Designing a nanobody against a KTSC domain-containing protein

The target is a KTSC domain-containing protein from Comamonadaceae, and the binder is a nanobody (VHH) of 122 residues. All structures and outcomes here come from model predictions, not experiments.

Target sequence: MHYDKSLHRDHVKSEAVRSIGYDEREWVLQVRFNNGKLYNYFRVPPHEFHALRGAESIGAYLNREIKPYYEYEEAETEASGG

Starting nanobody: QVQLVESGGGLVQPGGSLRLSCAASGFTSGFIIMGWYRQAPGKQRELVARFDIYGYIYYADSVKGRFTISGDNAKNTVYLQMNSLKPEDTAVYYCNAIEEDSETGRPGPEYWGQGTQVTVSS

Folding the sequences together gives this model.
Amino acid sequence: MHYDKSLHRDHVKSEAVRSIGYDEREWVLQVRFNNGKLYNYFRVPPHEFHALRGAESIGAYLNREIKPYYEYEEAETEASGG
Amino acid sequence: QVQLVESGGGLVQPGGSLRLSCAASGFTSGFIIMGWYRQAPGKQRELVARFDIYGYIYYADSVKGRFTISGDNAKNTVYLQMNSLKPEDTAVYYCNAIEEDSETGRPGPEYWGQGTQVTVSS
Repeated sequence: MHYDKSLHRDHVKSEAVRSIGYDEREWVLQVRFNNGKLYNYFRVPPHEFHALRGAESIGAYLNREIKPYYEYEEAETEASGG
Repeated sequence: QVQLVESGGGLVQPGGSLRLSCAASGFTSGFIIMGWYRQAPGKQRELVARFDIYGYIYYADSVKGRFTISGDNAKNTVYLQMNSLKPEDTAVYYCNAIEEDSETGRPGPEYWGQGTQVTVSS
């Protein structure tokens, strides 16, 4: 799977995650990590994204509920901050 | 094998209405997402409307207020009510569904119908 768009992302409070964005049309979750890396997670339904956004620990949720179940790829890094 | 069969397409005048149906059969688990896409000649396929069992509904901006997606759980059928049709709505309409993965409860296999033609013309 491949996704070339750069999404608008909202900043979050997390030790590992800087910002998260979501394309509800394509079901792509895009995550900017605090180390600067950008990842796309595929076929993530809207309720899963909203659960991630509302989680007590976004980093823990991502590791427990997203990474094991969804295909992903590292996206090309872009210059925008977010 | 899973099959999605569309019906209800046809030729209609501008301002008219059509109701598309998509009947699903052959599935092992229930569908968690069902929706409609369309493709006009020379254009890329675009999402028109989609809903899921979690209560999220999406409509493309070009159809909001004119199209309504709905389902009939007893018949495993999804509908697209299309009102106030415009020539720009002319396209082949495809039903799409995603089956639940029974082990994880997450999105499983994706299926497509063969398409039904909608033509809006005087």

Residues are numbered sequentially along each chain, not by an antibody scheme.

In the starting design, the nanobody's I33 (CDR1), L47 (framework), R50 and Y58 (both CDR2) cover a target patch made of loop residues E24 and R25 and strand residue W27. CDR2's Y54 and Y56 lie against the target helix carrying P46, H47 and H50. From CDR3, R106 forms salt bridges with target E48 and E65, while T104, P107 and G108 meet target loop residues Y69, P45 and R43, respectively.

Each variant is compared with the parent sequence, the best design so far. Substitutions are always in the nanobody.

Variant 1. Q: Y54G removes a CDR2 ring that rests on target H47. Does it damage predicted binding? A: It doesn't; predicted binding improves, and this becomes the parent sequence. G54 only grazes the histidine, but the nanobody's D52 now packs against target P46 and H47 and hydrogen-bonds to the H47 backbone. Removing the side chain may let the loop settle closer to the helix.

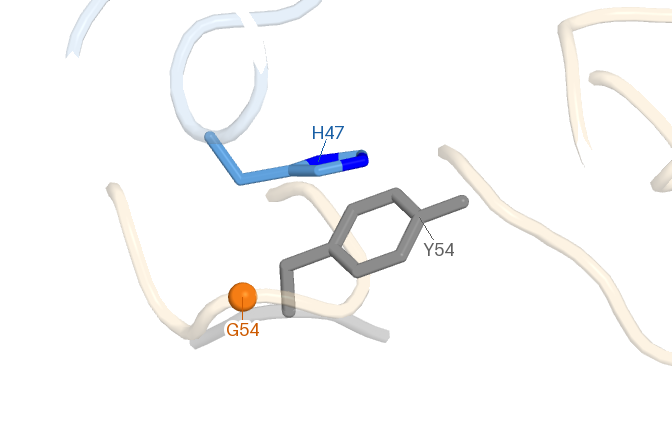
Y54G beside target H47, with the old side chain gray, the new residue orange and the target blue. In every panel, a dashed line is a polar contact in that particular model; some don't hold up in repeat predictions, and the text doesn't count them.

Variant 2. Q: D52E+I53L alters two CDR2 residues that touch target H47, with D52 also hydrogen-bonding to it and contacting target P46. Would I regret ordering it? A: Probably; predicted binding gets much worse, and no reliable pose emerges. Glutamate keeps the charge but may overshoot the hydrogen-bond geometry, although leucine's different branching could also be responsible.

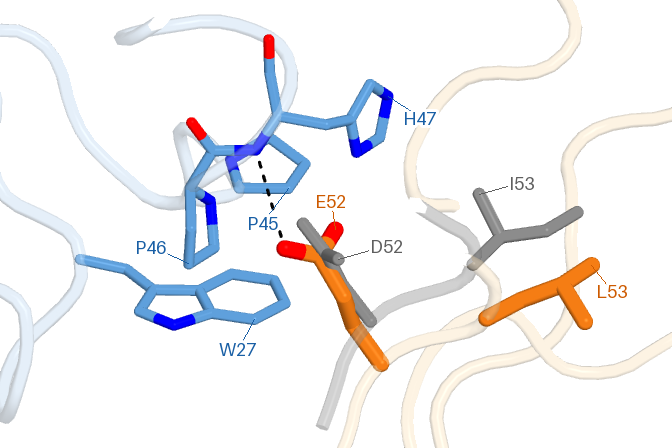
D52E+I53L with target W27, P45, P46 and H47.

Variant 3. Q: CDR1's I33 lies against target W27, and CDR3's P107 against target P45 and Y70. How does I33N+P107V look for binding? A: Poor; predicted binding deteriorates sharply, and the nanobody cannot be placed with confidence. A polar asparagine may suit the tryptophan face badly, and valine gives up proline's rigidity. Either could matter.

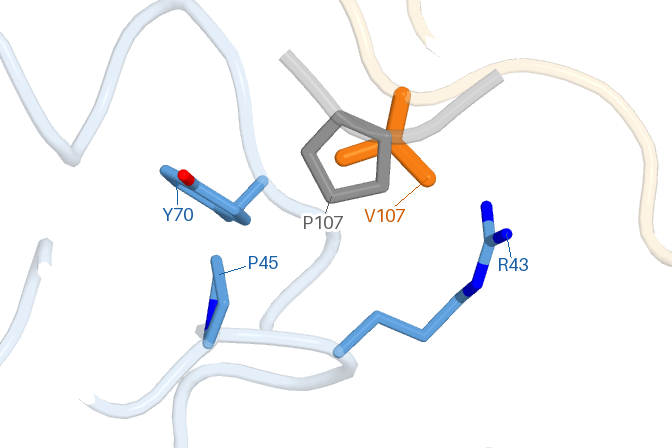
P107V, overlaid on the parent's pose, with target R43, P45 and Y70.

Variant 4. Q: The backbone of CDR3's G108 hydrogen-bonds to target R43. Does G108K favour or disfavour binding? A: It strongly disfavours predicted binding, leaving no trustworthy pose. This lone substitution suggests that the loop needs glycine's small size or backbone freedom. A positive charge near the arginine may add to the cost.

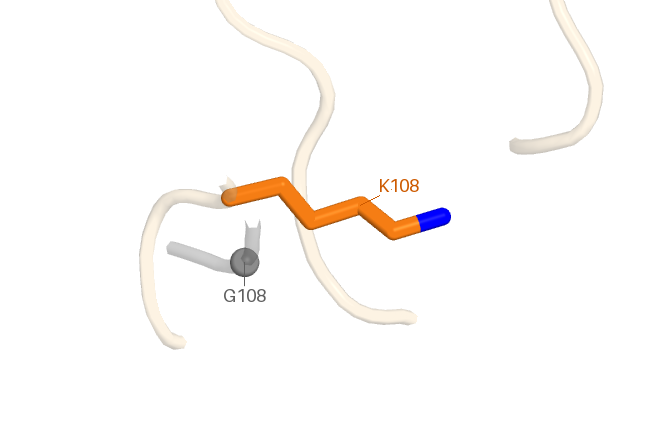
G108K, with no target residue near enough to be drawn.

Variant 5. Q: R106 pairs with target E48 and E65, hydrogen-bonds to the E65 backbone and leans on target Y69 and Y70, while G108 bonds to target R43. Could you tell me whether R106K+G108E improves affinity? A: No, predicted affinity drops steeply, and the pose is uncertain. Glutamate might seem a natural partner for the arginine, but variant 4 makes the loss of glycine the likelier problem.

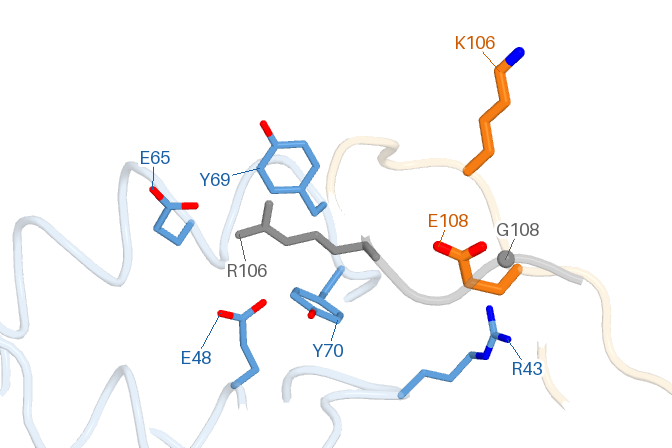
R106K+G108E, overlaid on the parent's pose, with target R43, E48, E65, Y69 and Y70.

Variant 6. Q: I33 contacts target W27, and R106 engages target E48, E65, Y69 and Y70. Does I33M+R106K damage binding? A: It doesn't; predicted binding improves greatly, and both substitutions enter the parent sequence. M33 still lies on the tryptophan, and K106 keeps the salt bridges, the backbone hydrogen bond and the tyrosine contacts. The unchanged contacts don't explain the gain, and neither substitution can claim it alone. Lysine is evidently tolerated, which casts further suspicion on G108E in variant 5.

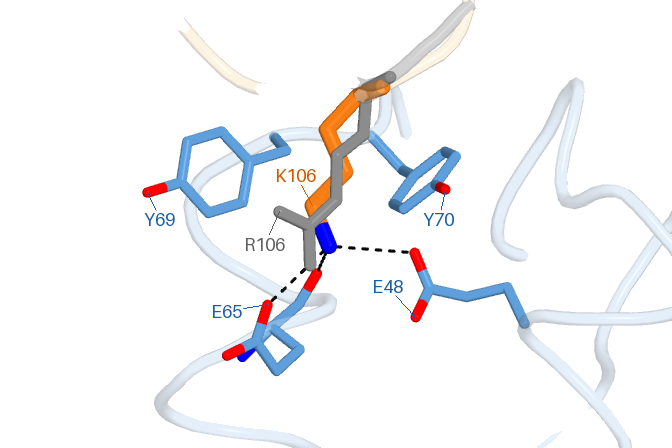
R106K among target E48, E65, Y69 and Y70.

Variant 7. Q: CDR1's I32 touches target P45 and H47, and CDR2's Y56 spans target P46, H47 and H50. Is I32K+Y56L an order I'd regret? A: Probably; predicted binding is far worse, with no dependable pose. Lysine brings charge into a packing position, and leucine lacks the broad ring that lay along the helix. Their effects cannot be separated.

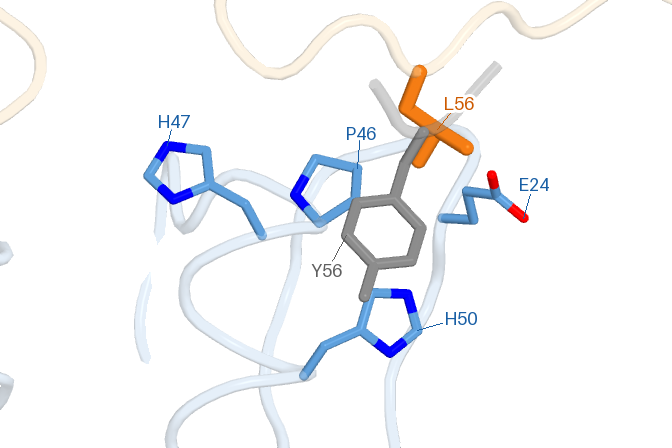
Y56L with target E24, P46, H47 and H50.

Variant 8. Q: I32L+Y56V+K106G changes the same two residues, which together touch target P45, P46, H47 and H50, plus the lysine paired with target E48 and E65. How does it look? A: Poor; modelled binding falls a long way, and no convincing pose is found. Glycine cannot form salt bridges and valine offers less surface than tyrosine, so there are plausible causes even apart from I32L.

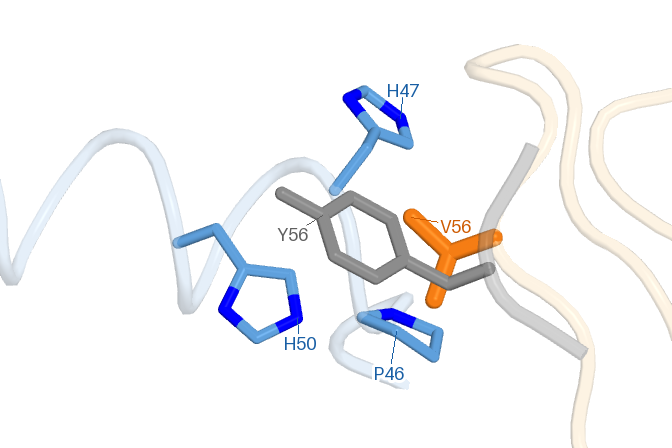
Y56V with target P46, H47 and H50.

Variant 9. Q: Y56 covers target P46, H47 and H50, and CDR3's T104 touches target Y69. Is Y56D+T104R favourable or unfavourable for binding? A: It is predicted to be very unfavourable. D56 keeps the P46 contact and hydrogen-bonds to target H50, R104 stays on target Y69, and the nanobody's G105 backbone gains a bond to target H47. However, position 56 leaves H47, and the nanobody's D52 loses its packing and a hydrogen bond there. The new polar contacts apparently cannot replace the ring, though T104R may contribute.

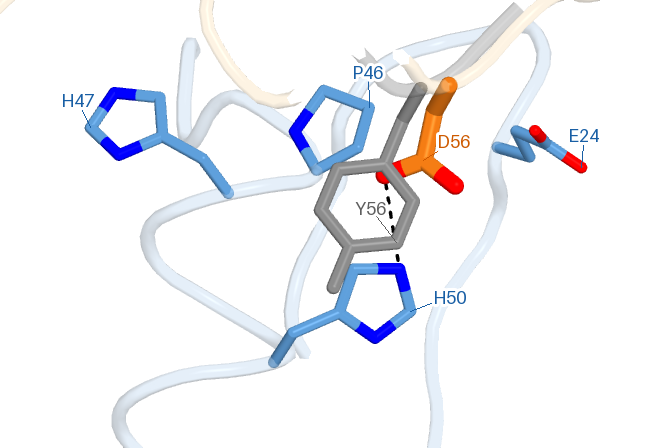
Y56D with target E24, P46, H47 and H50.

Variant 10. Q: G54 scarcely reaches target H47, and T104 rests on target Y69. Would G54L+T104I raise affinity? A: No, predicted affinity drops. L54 packs against the histidine and I104 against the tyrosine, so lost contacts are not the explanation. Variant 1 hints that bulk at position 54 is unwelcome, but T104I is not tested alone.

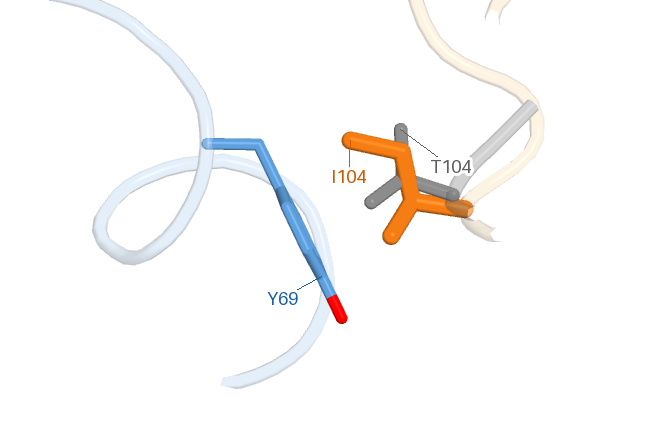
T104I beside target Y69.

Variant 11. Q: CDR2's R50 hydrogen-bonds to the backbone of target E24 and R25 and lies on target W27, while P107 meets target P45 and Y70. Does R50V+P107V harm binding? A: It does; predicted binding suffers badly. V107 keeps proline's partners and adds target R43, and the nanobody's L47 gains contact with target R25, but V50 makes no lasting contact. The lost hydrogen bonds are a likely cause, possibly along with a looser CDR3.

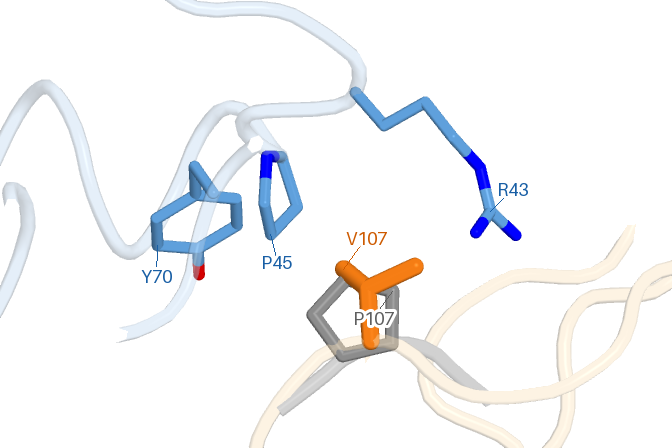
P107V with target R43, P45 and Y70.

Variant 12. Q: I32 touches target P45 and H47, R50 engages target E24, R25 and W27, and Y56 covers target P46, H47 and H50. Would I regret ordering I32V+R50Y+Y56F? A: No, predicted binding improves, and all three join the parent sequence. V32 contacts target W27 and P45. Y50 hydrogen-bonds to target W27 and the E24 backbone while packing on W27 and P46, and the nanobody's L47 meets target R25. F56 keeps tyrosine's contacts, so that hydroxyl seems dispensable. Y50's mix of packing and bonding may help, but this variant cannot assign credit.

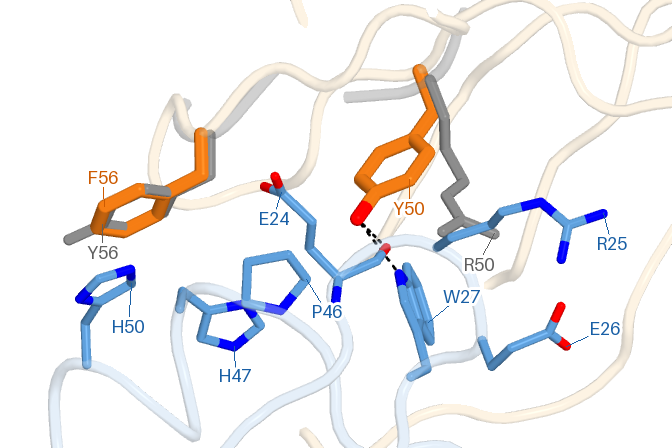
R50Y+Y56F with target E24, R25, W27, P46, H47 and H50.

Variant 13. Q: F56 lies on target P46, H47 and H50, K106 pairs with target E48 and E65, and G108 bonds to target R43. What is the outlook for F56Y+K106R+G108D? A: Poor; predicted binding deteriorates greatly. Y56 and R106 keep their positions' contacts. D108 hardly reaches R43, which bonds to the nanobody's P107 backbone instead. Losing glycine again looks costly, although both reversions undo parts of earlier gains and may share the blame.

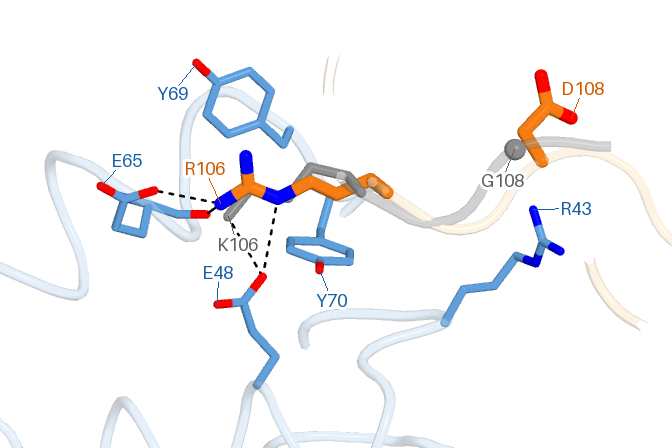
K106R+G108D with target R43, E48, E65, Y69 and Y70.

Variant 14. Q: Y50 hydrogen-bonds to target E24 and W27 and packs on W27 and P46. Does Y50R favour or disfavour binding? A: It disfavours predicted binding. Arginine bonds to the backbone of target E24 and R25 and still touches W27, but loses the W27 hydrogen bond and the P46 contact. This single reversion supports a role for tyrosine in variant 12's gain, perhaps because it links the target's strand and helix.

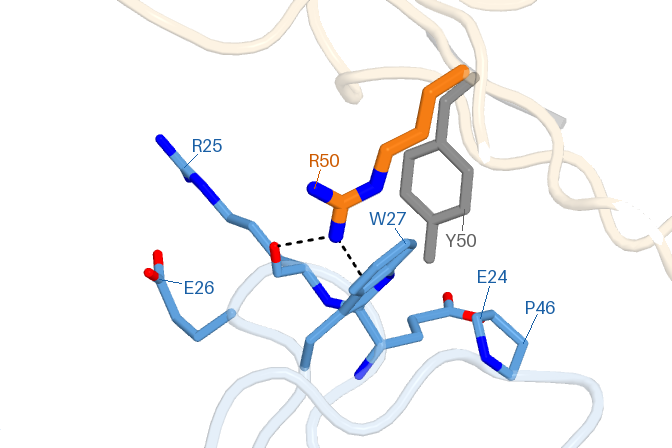
Y50R with target E24, R25, E26, W27 and P46.

Variant 15. Q: F56 covers target P46, H47 and H50, and P107 sits against target P45 and Y70. Could you say whether F56S+P107I improves affinity? A: No, computed affinity drops heavily. S56 makes only a hydrogen bond to target H50, and I107 contacts target W27 and P45 but not Y70. The nanobody's K106 also leaves Y70, and G108 loses its bond to target R43. The helix loses its cover and CDR3 seems to shift, so both substitutions are suspect.

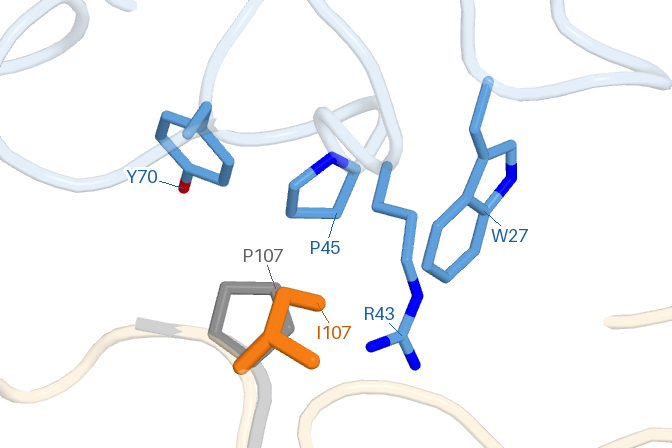
P107I with target W27, R43, P45 and Y70.

Variant 16. Q: G54 makes only glancing contact with target H47. Does G54S damage binding? A: It does; predicted binding suffers. Serine is just as marginal a contact, while the nanobody's D52 loses its packing and a hydrogen bond with H47, and F56 trades H47 for target E24. Even a small side chain seems to disturb CDR2, consistent with the tyrosine and leucine results here.

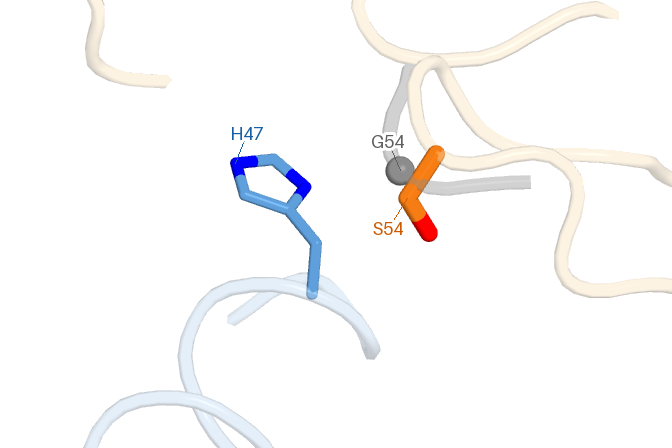
G54S beside target H47.

Variant 17. Q: Y50W replaces the tyrosine that hydrogen-bonds to target E24 and W27 and packs on W27 and P46. Is it an order I'd regret? A: Probably; predicted binding gets much worse. Tryptophan keeps the packing but makes neither hydrogen bond. A ring alone appears insufficient, and arginine's smaller loss suggests that bonding to the target backbone matters.

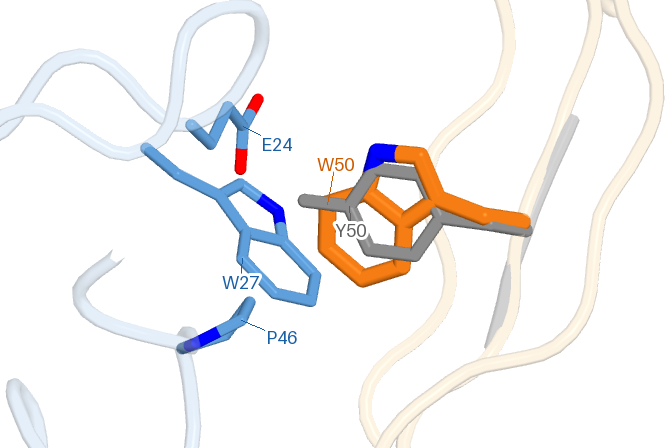
Y50W with target E24, W27 and P46.

Variant 18. Q: In CDR2, I53 touches target H47, F56 covers target P46, H47 and H50, and I57 brushes target E24. How does I53P+F56G+I57A look? A: Poor; predicted binding deteriorates severely, without a credible pose. Glycine removes the ring, proline may distort the loop and alanine trims its neighbour, but no single cause is isolated.

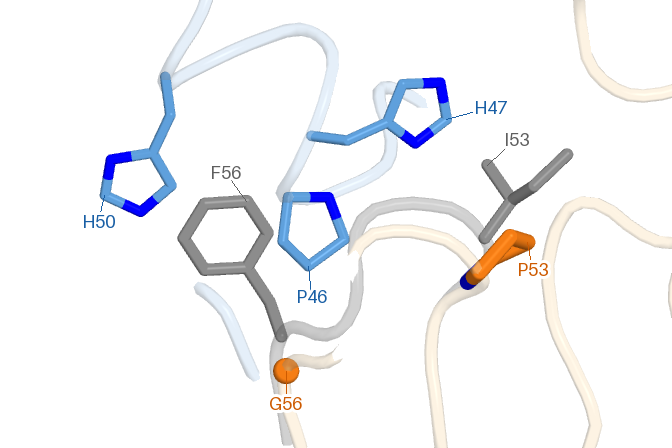
F56G+I53P, overlaid on the parent's pose, with target P46, H47 and H50.

The best design overall is variant 12, which carries I32V+I33M+R50Y+Y54G+Y56F+R106K. It has a confidently modelled interface and is predicted to bind far better than the starting design.

Final nanobody: QVQLVESGGGLVQPGGSLRLSCAASGFTSGFVMMGWYRQAPGKQRELVAYFDIGGFIYYADSVKGRFTISGDNAKNTVYLQMNSLKPEDTAVYYCNAIEEDSETGKPGPEYWGQGTQVTVSS

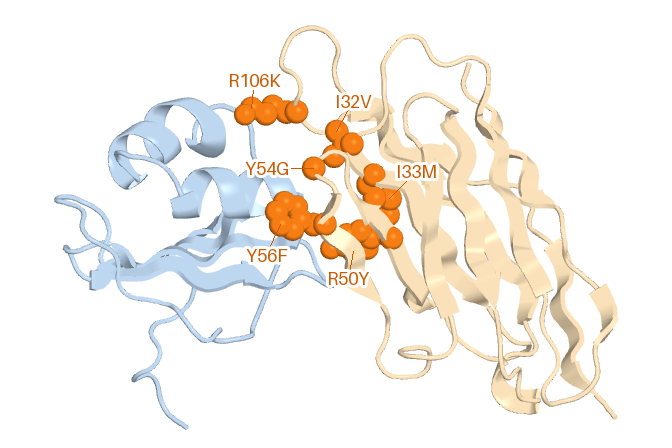
The final complex, with the target pale blue, the nanobody pale orange and side chains that differ from the start as orange spheres.

Around target W27, the predictions favour nonpolar packing from nanobody V32, M33 and I98, together with a tyrosine at position 50 that both packs and hydrogen-bonds. Nanobody L47 and Y58 cover target R25 alongside. Against the target helix at P46, H47 and H50, they favour an aromatic ring at position 56, aspartate at 52 and no side chain at 54. Target E48 and E65 suit a positive side chain at 106, lysine in the best design, followed by P107 against target P45 and Y70 and G108 bonded to target R43.

The clearest things to avoid, each predicted from a single substitution, are arginine or tryptophan at 50, serine at 54 and lysine at 108. Every variant that removes the ring at 56, replaces P107 or puts an acid at 108 also fares much worse in the predictions, though always in company with other substitutions.